Biochemist: The target is an HTH Mu-type domain-containing protein from Pseudomonadota, or possibly one domain of it: MTGELPLTVQVPAEDWAYAQRRIAFMEALLLRVVRERRQLQEWFTAAELAEQRLPGLPGTRAAITRKARRENWLCLPVKRQDRRSVAYHVSALPPRAFDALIARILDLPALDAGSFAIADLPKPQGVAEPVPDNTAPPWVLPLMRILRNEAHGDLSLAWRTLPDHLAPGTVLPDVHEAARILLRLGLA

The starting design is a 66-residue minibinder: SSRFAREFGRELSRLGAQLLSAARFVREQKPDLSREERDRIAADLLAEFRREVDRAYRRLARYFSQ

Structure prediction before any mutation:
């Protein structure tokens, strides 16, 4: 697996260039979120998405709702202006819609209209340490249970609740290391 | 264009959303970090994101190369 030459797939140069721009865009959005003091909204109702008039999405609430059902989008019950509704997570959006929405929220240039300058950052800290392949630290499973059962997708709430659900003596990493582990495990 | 490009695009959106979630989590739990500390965290999260993008690329490349 890891000791072999990389497998390759023929990809048109245009598609590859576009993917590279998307990667740079994701790096720029990280810098905005980390340095930005505004709250990032990740859950949107179909009406809210329709108001954004996003490329790659239908233009009406009803059509977006039908698309979300057909494609089984990740969703969550919410209240908006005292009415119950359904919100969808940004990760469910088609790539063009995702990029446009996030660029708007974070005040970044449109993906195809600009370049993304990455600020000078320090080198990542850390020595290349062996990472457990399929072993999650003992705090991860309890965290995921809280997230699902009590916190309803709110990772910060789940994290604050977590100590009450752990065996005495369980050592928690700091939040920075926890975030790195959750990204590596695909659980953020 | 290709099925690979479409699936990789979906993976990038998923990873981007996870990156945003992790970044927001740190900000919410540590609102008083200095700029230098935030840059260090950004660098580390970016390194994790780049590793996950590479893993997603390799996984899809293997799948579509049969």

Where does it sit?

Structural biologist: Its two helices lie against the target's helical stretch from Asp15 to Arg35, another helix from Val175 to Arg184, and a loop around Pro124. All structures and binding effects here are computed, not measured. Each variant is compared with the baseline, the best design so far. Changed residues are the binder's, and the partners they touch are the target's.

Biochemist: What about F8W, Q18E, V26A and K30R together?

Structural biologist: In the first helix, Phe8 touches Ala19, Gln18 hydrogen-bonds to the Gly186 backbone, and Val26 meets Val175, as does Lys30 in the loop. No real difference is expected. Glu18 loses that bond, Trp8 and Ala26 only graze the target, and Arg30 stays on Val175.

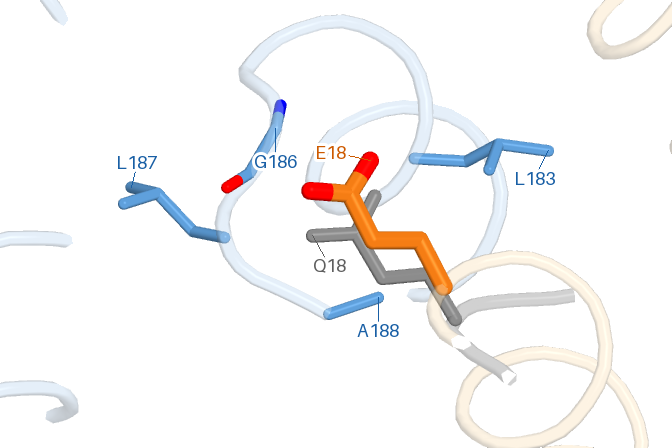
Q18E near target Leu183, Gly186 and Ala188, with the old side chain gray, the new one orange and target residues blue. Only one of the repeated predictions is pictured each time, with dashes for its possible hydrogen bonds; the text counts only contacts that most of the models share.

Biochemist: And A22L with E52Q?

Structural biologist: Ala22 touches Leu183, and Glu52, in the second helix, lies against Arg184. The pair is expected to help and becomes the baseline. Leu22 reaches Ala179, Leu182 and Leu183, while Gln52 stays on Arg184. Fuller hydrophobic packing may contribute, but the changes come together.

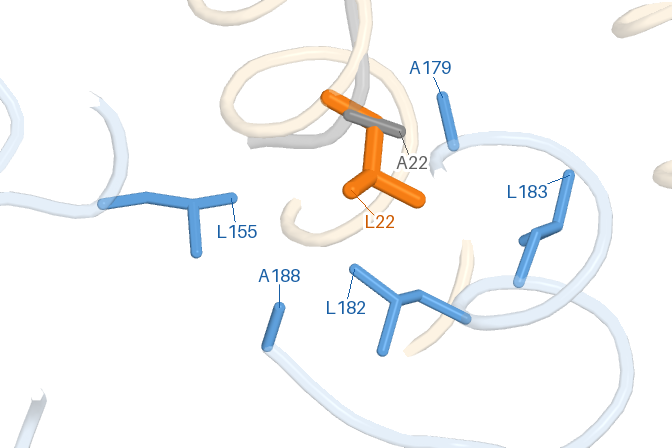
A22L beside target Ala179, Leu182 and Leu183.

Biochemist: What do L20P and A42V do?

Structural biologist: Leu20 contacts Val33, Leu40 and Glu42; Ala42 contacts Val34. Predicted binding holds steady, so neither is kept. Val42 adds Leu30, Leu31, Arg35 and Leu121, perhaps offsetting the helix strain that proline usually brings.

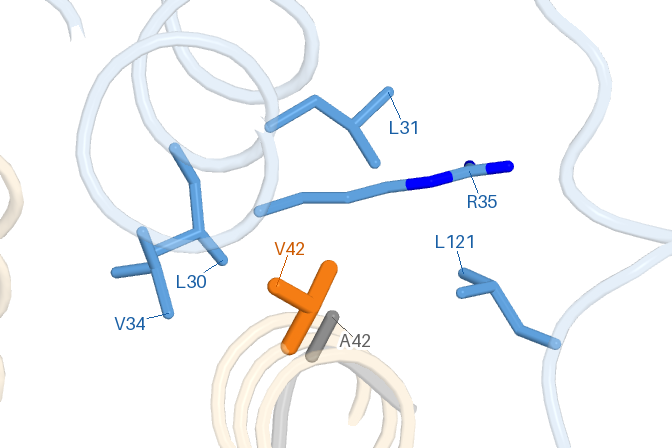
A42V among target Leu30, Val34 and Leu121.

Biochemist: Suppose L22A comes with R35D?

Structural biologist: Leu22 covers Ala179, Leu182 and Leu183, and binder Arg35 sits near the target's own Arg35. This is expected neither to help nor to hurt. Ala22 loses most of that packing, while Asp35 removes a repulsion. Either these cancel, or Leu22 matters less than it looks.

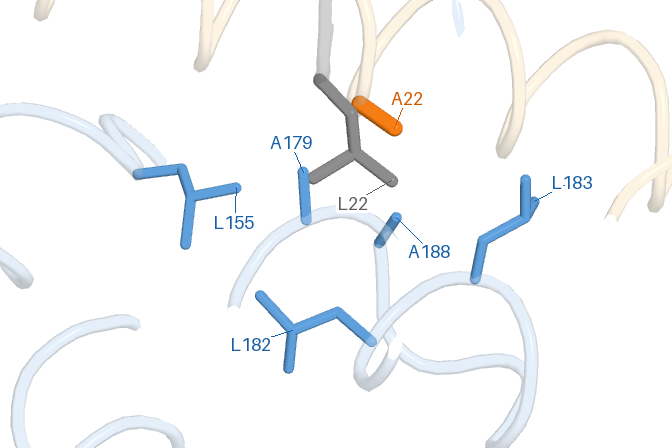
L22A facing target Ala179, Leu182 and Leu183.

Biochemist: How about L22E and L45F?

Structural biologist: Leu22 is on that same patch, and Leu45 meets Leu30, Ala179 and Arg180. Together they are expected to hurt. Phe45 keeps those partners, and Glu22 loses Leu183. A carboxylate in greasy surroundings is a plausible cause, though phenylalanine's bulk could also cost.

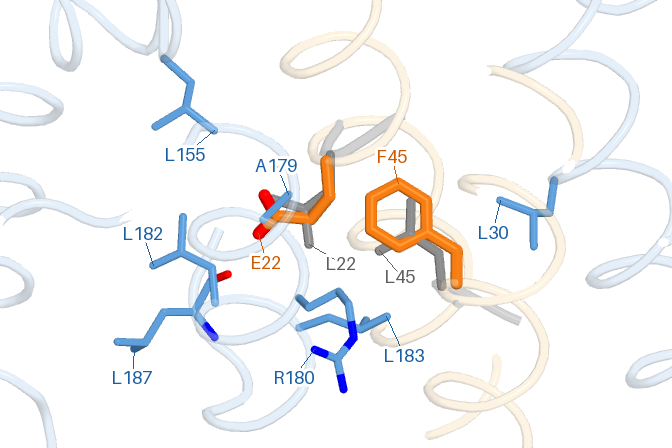
L22E and L45F around target Leu30, Ala179 and Leu182.

Biochemist: And L46W alone?

Structural biologist: Leu46, in the second helix, rests on Glu27 and Leu30. Tryptophan is expected to help, and it joins the baseline. It keeps both partners and extends to Ile23 and Met26, so the broad ring probably covers hydrophobic surface that leucine leaves open.

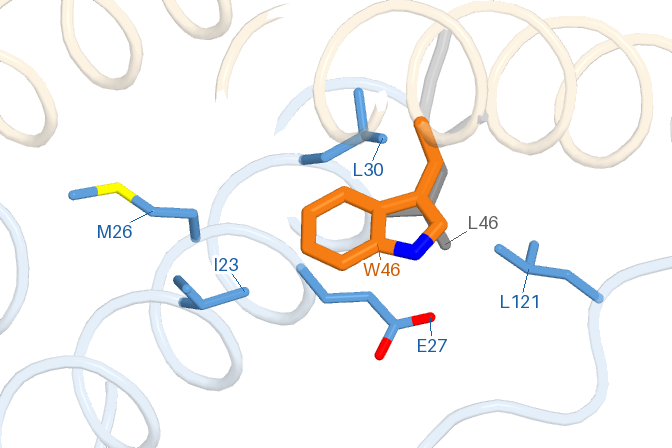
L46W against target Ile23, Met26, Glu27 and Leu30.

Biochemist: What does D39E do?

Structural biologist: Asp39 forms a salt bridge with target Arg35 and touches Pro122. The prediction hardly moves. Glu39 lets go of Pro122 but keeps the bridge, which apparently accepts either length of acid.

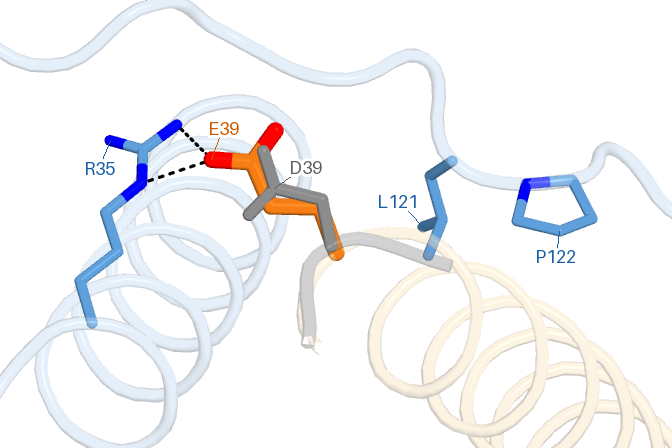
D39E near target Arg35 and Pro122.

Biochemist: And L20F?

Structural biologist: Leu20 now lies against Leu29 and Glu42. Binding is expected to stay much the same. Phe20 adds Val33, Leu40 and Ile102, but hydrogen bonds from binder Pro31 and Arg38 disappear, possibly cancelling the gain.

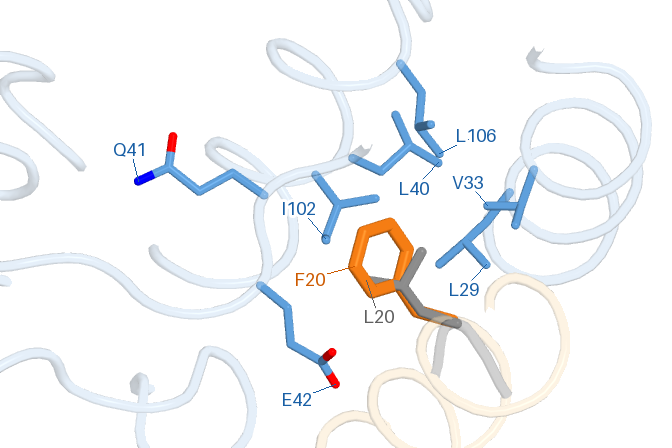
L20F among target Leu29, Val33, Leu40 and Ile102.

Biochemist: What happens with S21R, R35E, I41L and F49Y?

Structural biologist: Ser21 hydrogen-bonds to Glu42, binder Arg35 is near target Arg35, Ile41 touches His176, and Phe49 touches Met26. The set is expected to help, and all four carry forward. Arg21 makes a salt bridge with Glu42 and hydrogen bonds to His89 and the Ala188 backbone. Glu35 has no stable partner, Leu41 adds Val34, and Tyr49 stays on Met26. Better charge matching is a likely reason, though no change is isolated here.

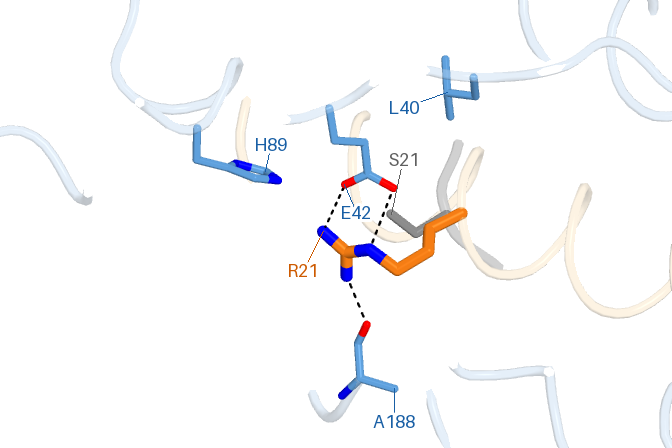
S21R beside target Glu42, His89 and Ala188.

Biochemist: How do K30E and W46M fare?

Structural biologist: Lys30 pairs with Asp174 and touches Val175; Trp46 spans Ile23, Met26, Glu27 and Leu30. The expected effect is negligible. Glu30 loses the salt bridge, while Met46 keeps every partner but Met26. A long, flexible hydrophobe may substitute for the ring.

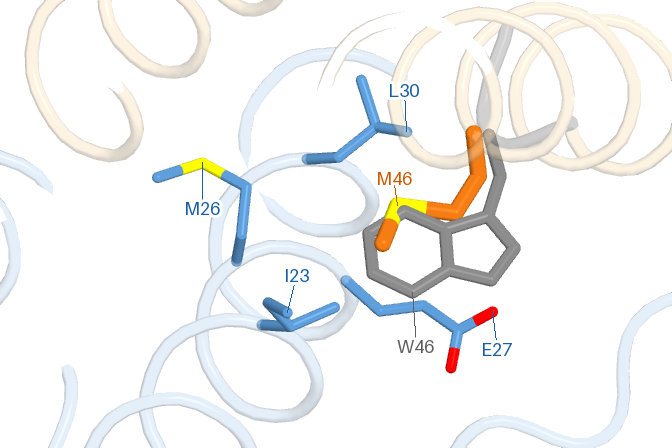
W46M against target Ile23, Met26, Glu27 and Leu30.

Biochemist: What about Y49W?

Structural biologist: Tyr49 sits on Met26. The variant is predicted to match the baseline. Trp49 also reaches Ile23 and Leu183, so added contact alone does not seem to be enough.

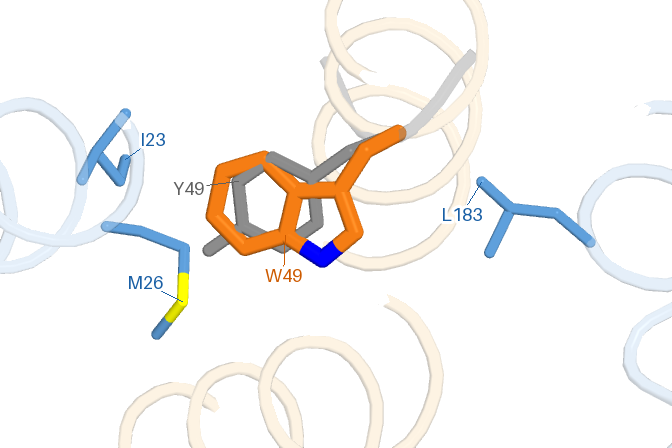
Y49W near target Ile23, Met26 and Leu183.

Biochemist: And Y49F?

Structural biologist: That removes the hydroxyl from the ring on Met26. Again no shift is expected. Phe49 keeps the contact, suggesting that tyrosine contributed little to the earlier gain.

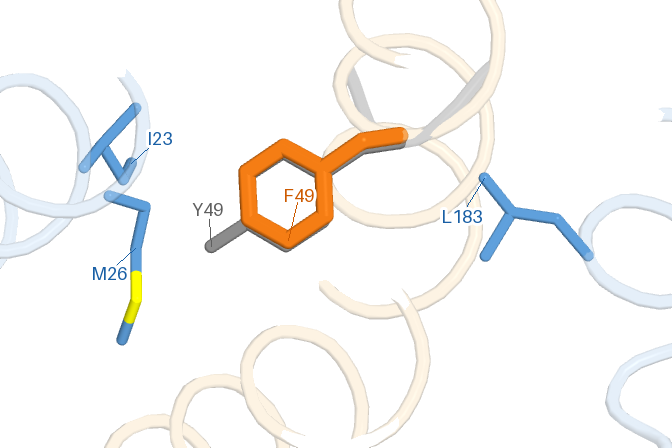
Y49F beside target Met26.

Biochemist: What comes of S13D with Q18N?

Structural biologist: Ser13 hydrogen-bonds to Arg22 and touches Phe98. Gln18 meets Leu183 and Gly186 and bonds to the Leu187 backbone. This pair is expected to hurt badly. Asp13 gains a salt bridge with Arg22 but leaves Phe98, and the shorter Asn18 touches Leu187 without the bond. Lost reach or a partly buried charge could be responsible.

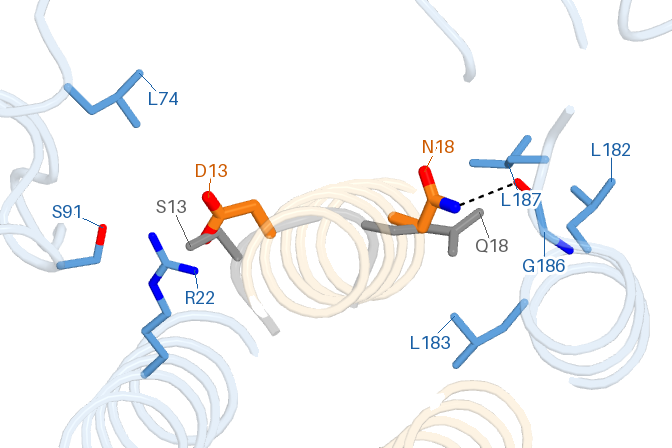
S13D and Q18N with target Arg22, Leu183, Gly186 and Leu187.

Biochemist: And A5V with L45K?

Structural biologist: Ala5 touches Asp15, and Leu45 lies against Ala179 and Arg180. The variant is expected to hurt a great deal. Val5 keeps its partner, but Lys45 trades both for Leu30. I suspect the positive charge, placed between hydrophobic surface and an arginine, although valine cannot be ruled out.

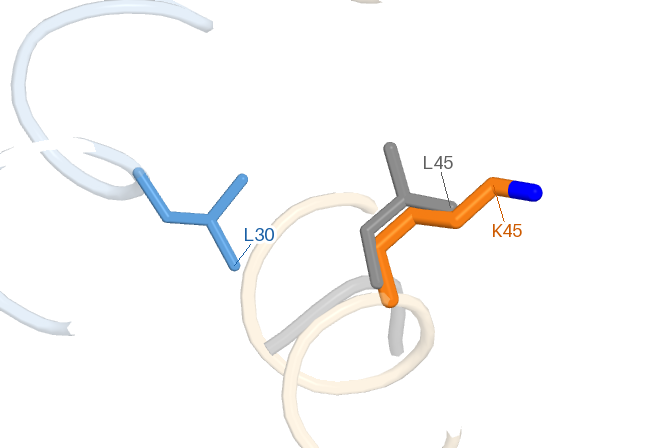
L45K near target Leu30, with the old binder overlaid on the new pose.

Biochemist: What about L22M and R51E?

Structural biologist: Leu22 contacts Ala179, Leu182 and Leu183, and Arg51 is close to the like-charged Arg180. Predicted binding is essentially unchanged. Met22 exchanges Leu183 for Leu155 and Ala188, and Glu51 finds no lasting partner. The patch seems to accept different nonpolar shapes.

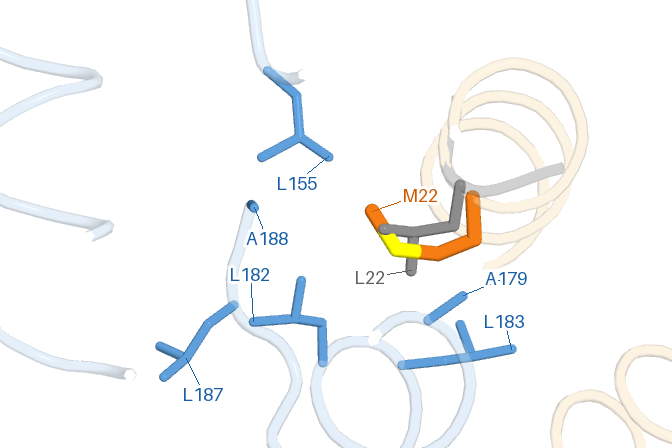
L22M among target Leu155, Ala179, Leu182 and Ala188.

Biochemist: Suppose R21S, L41I, W46A and Q52N are combined?

Structural biologist: Arg21 engages Glu42, His89 and Ala188; Leu41 meets Val34 and His176; Trp46 stretches from Ile23 to Leu30; Gln52 touches Arg184. The combination is expected to hurt. Ser21 retains only a hydrogen bond to Glu42, Ile41 loses Val34, Ala46 keeps just Glu27, and Asn52 bonds to the Leu183 backbone. Lost packing and the lost salt bridge probably share the cost.

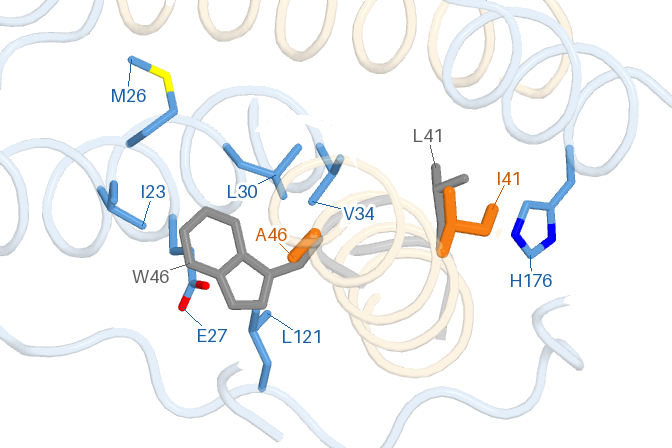
W46A and L41I near target Ile23, Glu27, Leu30, Val34 and His176.

Biochemist: How about F8V, L19E, R27Y and A47G?

Structural biologist: Phe8 touches Ala19, Leu19 covers Met26 and Leu30, Arg27 meets Val34 and Arg37, and Ala47 touches Pro124. These too are expected to hurt. Val8 keeps Ala19 and Tyr27 preserves a hydrogen bond to the Val34 backbone, but Glu19 shifts to Val34 and Gly47 loses contact. A charge beside hydrophobic surface and a helix-loosening glycine are both suspects.

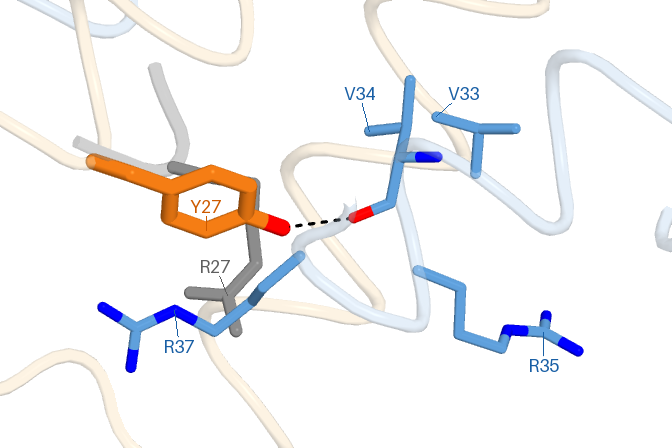
R27Y beside target Val34 and Arg37.

Biochemist: And L19Y with D44F?

Structural biologist: Leu19 rests on Met26 and Leu30, while Asp44 touches Pro124 and hydrogen-bonds to His176 and the Gln125 backbone. They are expected to hurt severely. Tyr19 swaps Met26 for Leu183, and Phe44 lies against His176 and Arg180 with neither bond. Those lost bonds, or crowding at position 19, may explain it.

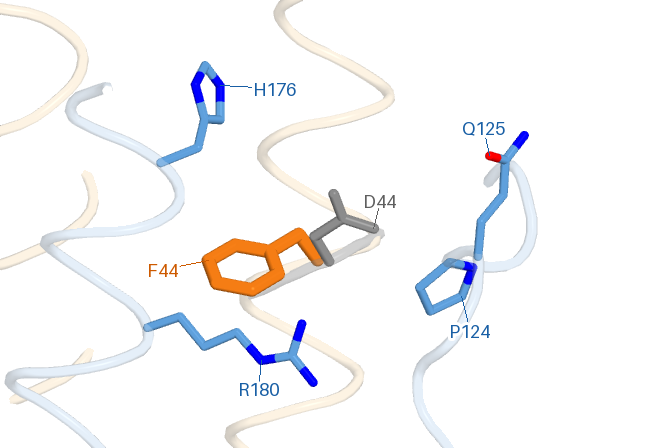
D44F among target Pro124, Gln125, His176 and Arg180.

Biochemist: Which design is best overall?

Structural biologist: The one carrying S21R, A22L, R35E, I41L, L46W, F49Y and E52Q. It is predicted to bind far better than the start, with a confidently modelled interface. Its sequence is: SSRFAREFGRELSRLGAQLLRLARFVREQKPDLSEEERDRLAADLWAEYRRQVDRAYRRLARYFSQ

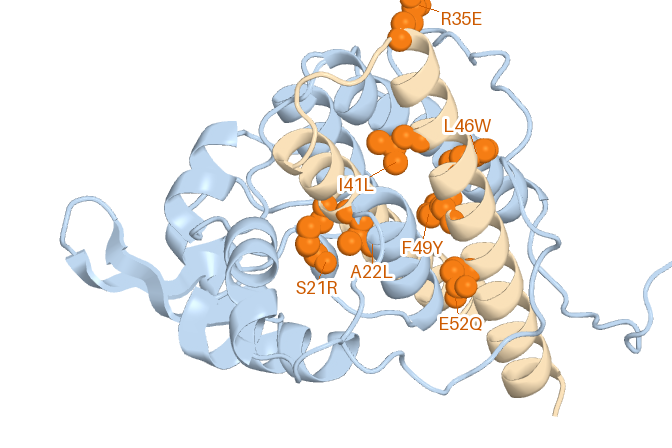
The final complex, with the target pale blue, the binder pale orange and side chains that differ from the start as orange spheres.

Biochemist: So what does this target want from a binder?

Structural biologist: The predictions favor a hydrophobic center. The clearest case is a large nonpolar side chain at binder position 46, tryptophan or perhaps methionine, over target Ile23 and Leu30. They also favor leucine at 19 and 45, a nonpolar residue at 22, and any of the aromatics tried at 49.

Around that center, they favor binder Arg21 facing target Glu42, an acid at 39 facing target Arg35, and keeping the hydrogen bonds of binder Ser13, Gln18 and Asp44. They disfavor charges at 19, 22 or 45, alanine at 46, and aromatics at 19 and 44 together, though all these warnings come from combined changes. Extra bulk at 20 or 49 brings more contact but no predicted benefit.